# Designing a minibinder against a mycobacterial transcription antitermination regulator

The target was a transcription antitermination regulator from Mycobacteriaceae.

Target sequence: MSEAVAEISEARSGIEQAKGMLMLIYRIGEDAAFELLRWRSQETNTRLKSLAQQLVKDFLELDYHEQLPHRSVYDRLLLTAHLRADS

Starting minibinder: SDKIAKLLKKASKTTNPKELRKLVRALNKEMEKLAKELKKIKDKKSKKFKKLRKEAKKYYDEFRHIVFKNIKYLEKKDRKRIEKTKLKILDEI

Structure prediction before any mutation:
Amino acid sequence: MSEAVAEISEARSGIEQAKGMLMLIYRIGEDAAFELLRWRSQETNTRLKSLAQQLVKDFLELDYHEQLPHRSVYDRLLLTAHLRADS
Amino acid sequence: SDKIAKLLKKASKTTNPKELRKLVRALNKEMEKLAKELKKIKDKKSKKFKKLRKEAKKYYDEFRHIVFKNIKYLEKKDRKRIEKTKLKILDEI
């Protein structure tokens, strides 16, 4: 697989992962989840790929024991991920 | 309280983007008011504060769902105002 194809495949994997997590967390459809990512990407001038990868990392690194955090925790991560993401 | 509940019910049923945007703008103003009310209460352990915060969490969760479900129908300026409001109310709940 060419370098360009590999990079596109990795970018799409992270975006699809973030979409799936957002769909579950917020109980929204696939199109709405993608539009959330696009909104944050455009609003913060952060590459969609970088934002999605950072969100997946942030969500997986949340510290909890028996219950998932309240959605407000995810809201804060969603709104601030650009500050942690690679440009 | 009753105003927010009525707005949420209307927004959840509306399919017209123009009407949705009007309802979201009205809801966003109410969320700003709720955040201010929470901030005014100095005793964060009081029964009054705890009751208002629980109510605010409920309404905020419903509001967020409406916004996120319909984000593509909202204008950029509305998205910016909503982001600011969300950050303010998240600090209080």
């Amino acid at each position: 697989m060419s370098e360009a194809v590999a990079e596109i495949s990795e970018a799409r994997s992270g975006i699809e992962q973030a979409k799936g997590m957002l769909m579950l967390i917020y109980r929204i459809g696939e199109d709405a989840a993608f539009e959330l990512l696009r909104w944050r990407s455009q609003e913060t001038n952060t590459r969609l790929k970088s934002l999605a990868q950072q969100l997946v990392k942030d969500f997986l690194e949340l510290d909890y024991h028996e219950q998932l955090p309240h959605r407000s925790v995810y809201d804060r991560l969603l709104l601030t991920a650009h500050l942690r993401a690679d440009s | 309280s009753d105003k927010i509940a009525k707005l949420l019910k209307k927004a959840s049923k509306t399919t017209n983007p123009k009407e949705l945007r009007k309802l979201v703008r009205a809801l966003n103003k109410e969320m700003e008011k709720l955040a201010k009310e929470l901030k005014k209460i100095k005793d964060k352990k009081s029964k009054k504060f705890k009751k208002l915060r629980k109510e605010a969490k409920k309404y905020y969760d419903e509001f967020r769902h409406i916004v996120f479900k319909n984000i593509k129908y909202l204008e950029k300026k509305d998205r910016k105002r909503i982001e600011k409001t969300k950050l303010k109310i998240l600090d209080e709940i």

All structures and binding outcomes described here were computed, not measured.

## Helix 4 and the N-terminus

The first candidate, R79V/L90E, seemed to hurt predicted binding badly. In binder helix 4, R79 had rested against target W39, and L90 against target S72, D75 and R76. No reliable pose emerged afterwards. Valine may have been too short, or glutamate unwelcome beside target D75, so the starting design remained the lead.

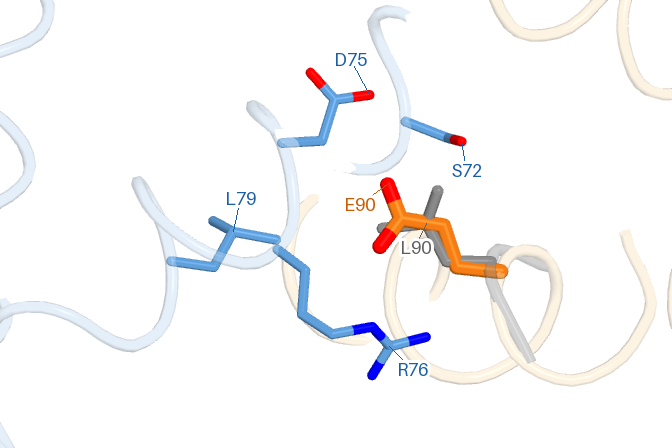
L90E overlaid on the starting pose near target S72, D75, R76 and L79, with the old side chain gray, the new one orange and target residues blue. Dashes in these pictures mark polar contacts in a single prediction; the description keeps to bonds found in a majority of the models.

Our model suggested that S1M enhanced recognition of the target, making it the current lead. Neither terminal residue made lasting contact, leaving the gain without a direct explanation. Elsewhere, binder V67 and F68 reached target W39 and F68 met target I28, while binder Y60 left target D75 and K72 left target E35.

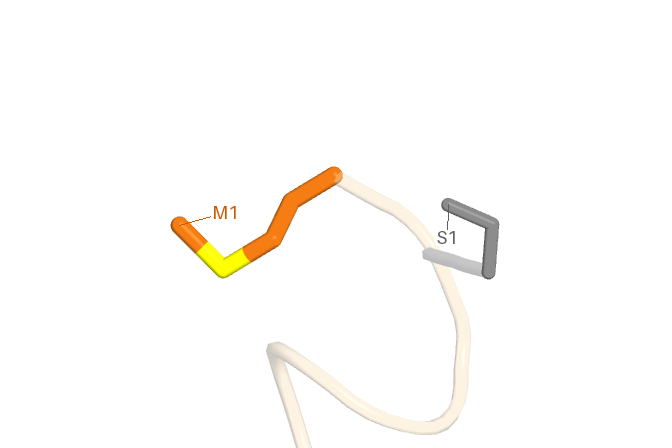
S1M in the superimposed binders, with no target residue close enough to draw.

## Helix 3 and its surroundings

With K57R/K72R, predicted affinity fell, and the candidate was dropped. Position 57 stayed off the interface, while the new R72 lay against target E35. Binder V67 and F68 lost target W39, so the added contact came with losses nearby.

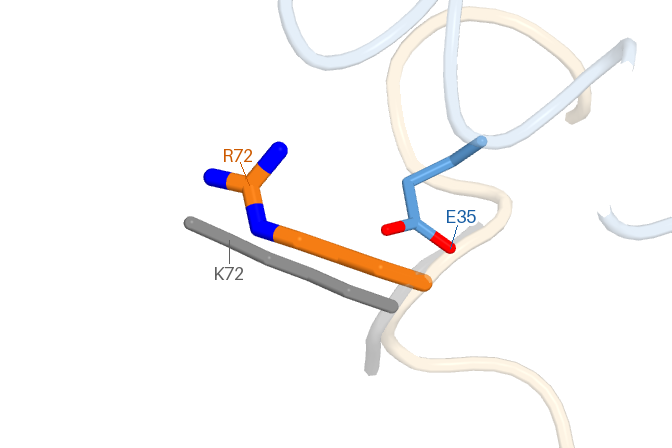
K72R beside target E35.

M31L/D43N/K72R also appeared to hurt binding in the prediction and was set aside. Binder positions 31 and 43, in helix 2 and a loop, made no lasting contact, and R72 only grazed target D31 and E35. The packing that V67 and F68 had gained with S1M disappeared, although no single replacement could be blamed.

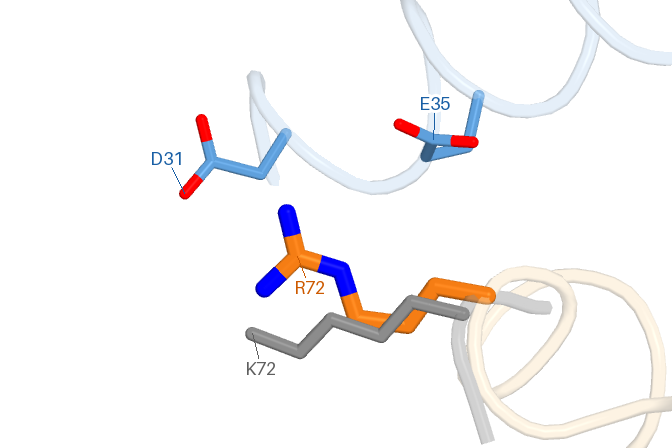
K72R near target D31 and E35.

The model suggested that D61E/F68L/R79Y severely hindered recognition, leaving the lead unchanged. Binder F68 had nestled among target Y26, I28, L36, W39 and L78, whereas D61 only brushed target H70 and R71, and R79 lay on target W39. The candidate had no dependable pose. Leucine may have underfilled the hydrophobic patch, though the other replacements could have contributed.

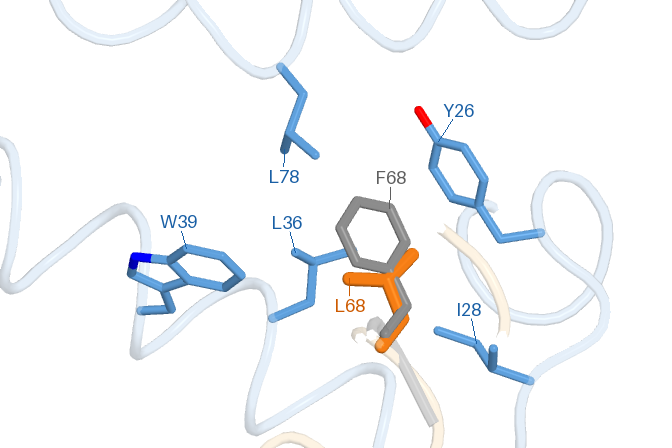
F68L overlaid on the lead's pose among target Y26, I28, L36, W39 and L78.

K72R/K86M raised predicted affinity and became the current lead. Neither lysine had held a steady contact, but R72 now packed against target E35, and M86, in helix 4, against target L79. Binder Y60 regained its hydrogen bond to target D75, while the V67 and F68 contacts gained with S1M were lost. Because K72R had also appeared in poorer candidates, methionine's hydrophobic fit to leucine was a plausible source of the gain, but it was never tested alone.

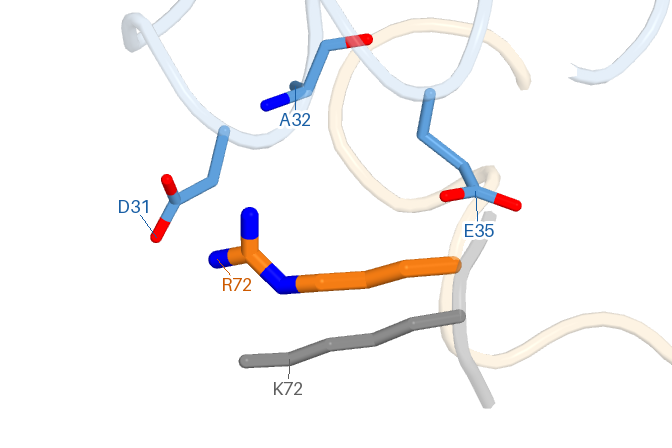
K72R alongside target D31, A32 and E35.

## Charged and hydrophobic contacts along helices 3 and 4

K80Y seemed not to matter for predicted binding and was not kept. The lysine's salt bridge to target E43 gave way to tyrosine packing against the same residue. That bridge was apparently replaceable, perhaps because exposed ion pairs gain little over contact with water.

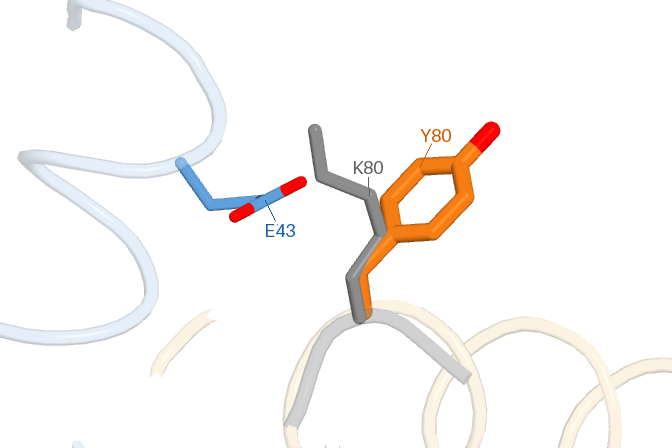
K80Y next to target E43.

According to the model, D61R/R64K/R79L greatly weakened recognition, and the lead stood. Binder D61 had hydrogen-bonded to target H70, whereas R61 merely skimmed target R71, a like charge. K64 preserved the salt bridge to target D75 and packing on target Y26, but lost packing on R71. L79 of the binder still touched target W39. Keeping the bridge was thus insufficient, and the fit around target H70 and R71 may have mattered.

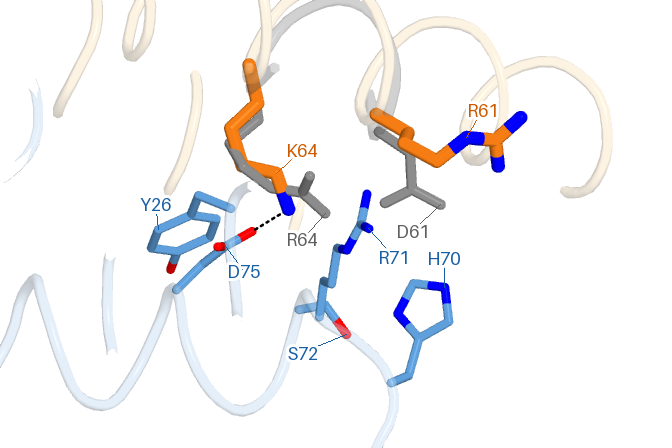
R64K and D61R near target Y26, H70, R71, S72 and D75.

F68K/L90F sent predicted affinity sharply down and was discarded. Binder F68 had covered target Y26, L36 and L78, while L90 had packed against target S72 and R76, with a backbone hydrogen bond to the latter. No trustworthy pose remained. Burying lysine among hydrophobic groups would be costly, and phenylalanine might have crowded the leucine's site.

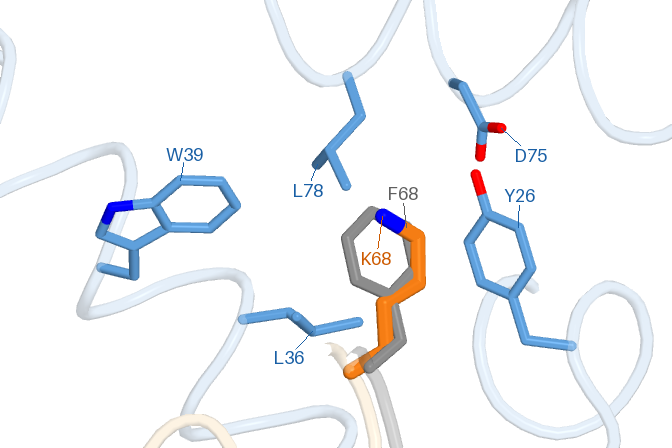
F68K overlaid on the lead's pose among target Y26, L36, W39, D75 and L78.

I71T/E83K appeared to hurt modelled binding and was not adopted. Binder I71 had spanned target E35, L36 and W39, but the smaller, polar threonine reached only W39. At binder position 83, lysine traded a salt bridge with target R40 for one with target E43, and now sat near R40's positive charge. Binder K80 also lost its bridge to E43. Either reduced packing or rearranged charges could have been responsible.

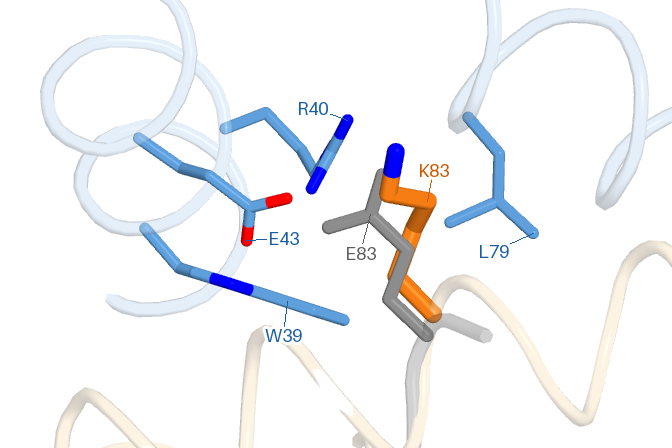
E83K among target W39, R40, E43 and L79.

Our model suggested that K3I/Y59P/H65Y improved recognition, and this candidate became the current lead. In helix 3, H65 had only grazed target Y26 and R27, whereas Y65 packed against target I28, a hydrophobic loop residue suited to a larger ring. Binder positions 3 and 59 made no steady contact. Proline can bend or destabilize a helix, however, so changes within the binder may also have played a part.

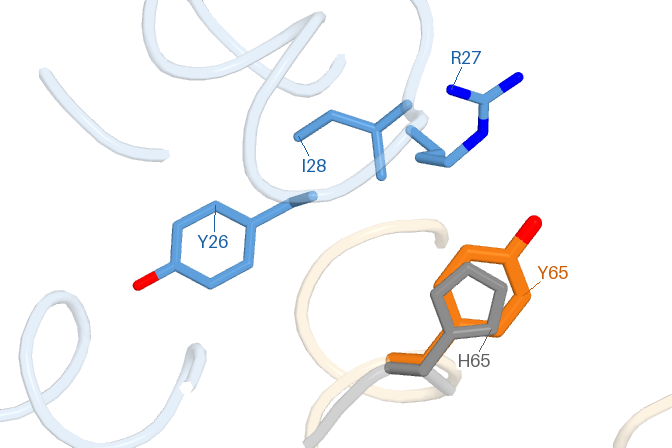
H65Y beside target Y26, R27 and I28.

## Around target W39 and D75

With I71E/R79Y/M86K, predicted affinity dropped steeply, and the lead was retained. Binder I71 had lain across target E35, L36 and W39, R79 on W39, and M86 on target L79. The candidate found no convincing pose. Two hydrophobic side chains had become charged, and glutamate near target E35 probably added repulsion, although tyrosine's share was unknown.

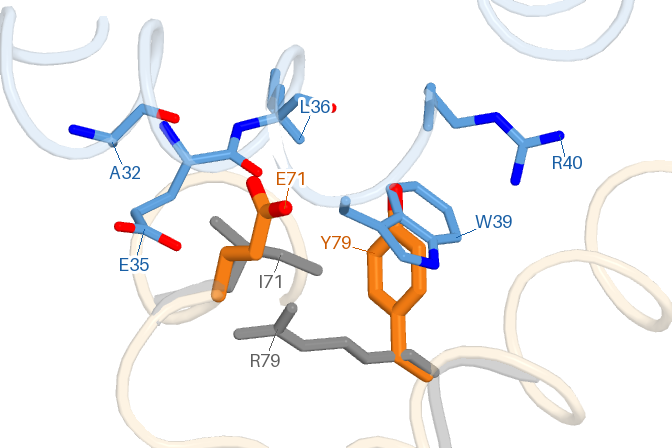
I71E and R79Y overlaid on the lead's pose near target A32, E35, L36, W39 and R40.

Y73F/E83A/T85I seemed to leave predicted binding about the same and was not carried forward. Binder A83 still touched target W39, but lost both the bridge to target R40 and the like-charge encounter with target E43. Binder positions 73 and 85 stayed off the interface. Elsewhere, binder F68 and R79 gained packing and a backbone hydrogen bond, respectively, with W39, while K80's bridge to E43 became simple packing.

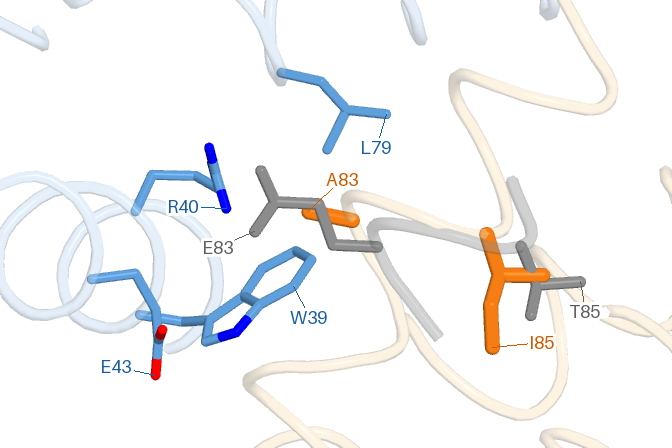
E83A and T85I, with target W39, R40, E43 and L79.

The model indicated that R64D/K80Y/L87V strongly hindered recognition, so it was rejected. Binder R64 had packed against target Y26, R71 and D75 and formed a salt bridge with D75. Aspartate bridged to R71 instead, but lost the packing and placed negative charge beside D75. Binder V87 scarcely reached target L79, M86 lost it, and Y80 only brushed target E43. Since K80Y alone had been neutral, the other replacements were the likelier causes.

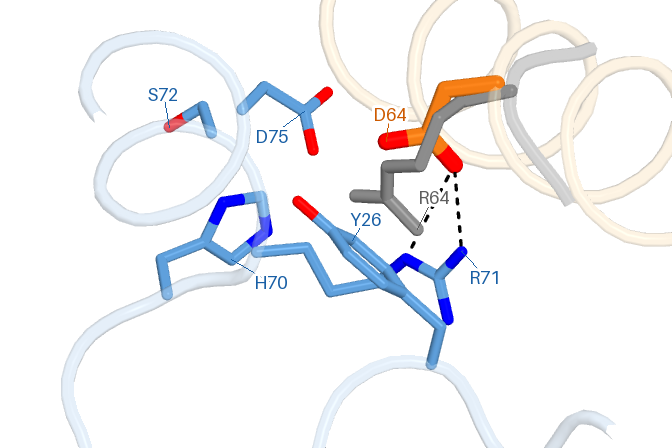
R64D near target Y26, H70, R71, S72 and D75.

Y73F/E83A lowered predicted affinity and was dropped. Again, binder F73 made no lasting contact, A83 kept target W39 but lost the bridge to target R40, and K80 no longer bridged to target E43. The earlier, neutral candidate differed only by T85I, suggesting that isoleucine had offset a cost, though not by touching the target.

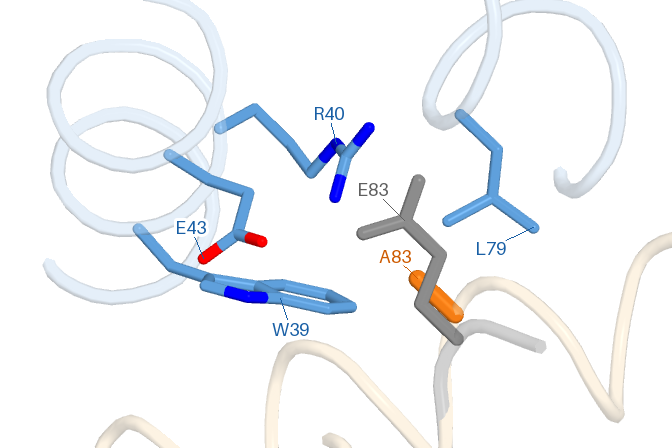
E83A beside target W39, R40, E43 and L79.

R79K seemed to make little difference to predicted binding, and the lead stayed. Lysine packed against target W39 as arginine had, suggesting that either long, positive side chain could lie along the aromatic ring.

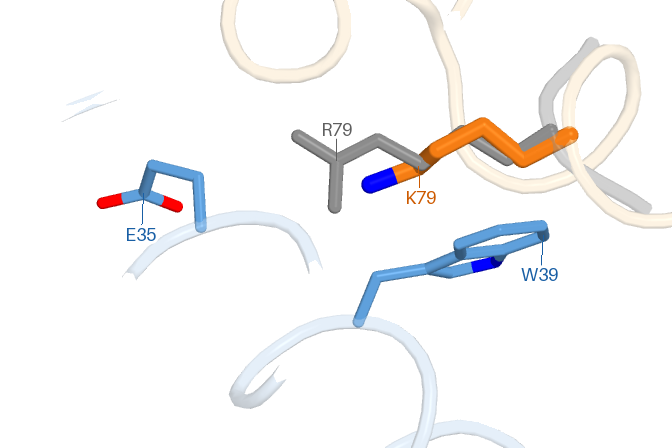
R79K near target E35 and W39.

## What this target wants from a binder

The best design carried S1M/K3I/Y59P/H65Y/K72R/K86M. It was predicted to bind far better than the starting design, with a confidently modelled interface.

Final sequence: MDIIAKLLKKASKTTNPKELRKLVRALNKEMEKLAKELKKIKDKKSKKFKKLRKEAKKPYDEFRYIVFKNIRYLEKKDRKRIEKTMLKILDEI

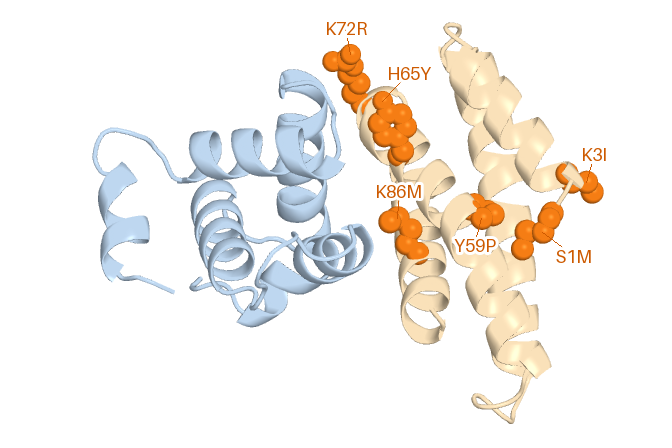
The final complex, with the target pale blue, the binder pale orange and side chains differing from the start as orange spheres.

The predictions favored hydrophobic coverage from both interface helices. In binder helix 3, that meant F68 against target Y26, L36 and L78, I71 against target L36 and W39, and Y65 against target I28. In helix 4, it meant M86 and L87 against target L79, with L90 beside target S72, D75 and R76.

Around this packing, the favored design paired binder R64 and Y60 with target D75, D61 with target H70, R72 with target E35, E83 with target R40, and D91 with target R76. Binder position 79 accepted arginine or lysine against target W39, and position 80 accepted lysine or tyrosine against target E43.

The predictions argued against charged side chains at binder positions 68, 71 and 90, smaller ones at 68, 71 and 87, and charge reversals at 61, 64 and 83. These warnings came from combined replacements, so they were firmer for each combination than for any one position.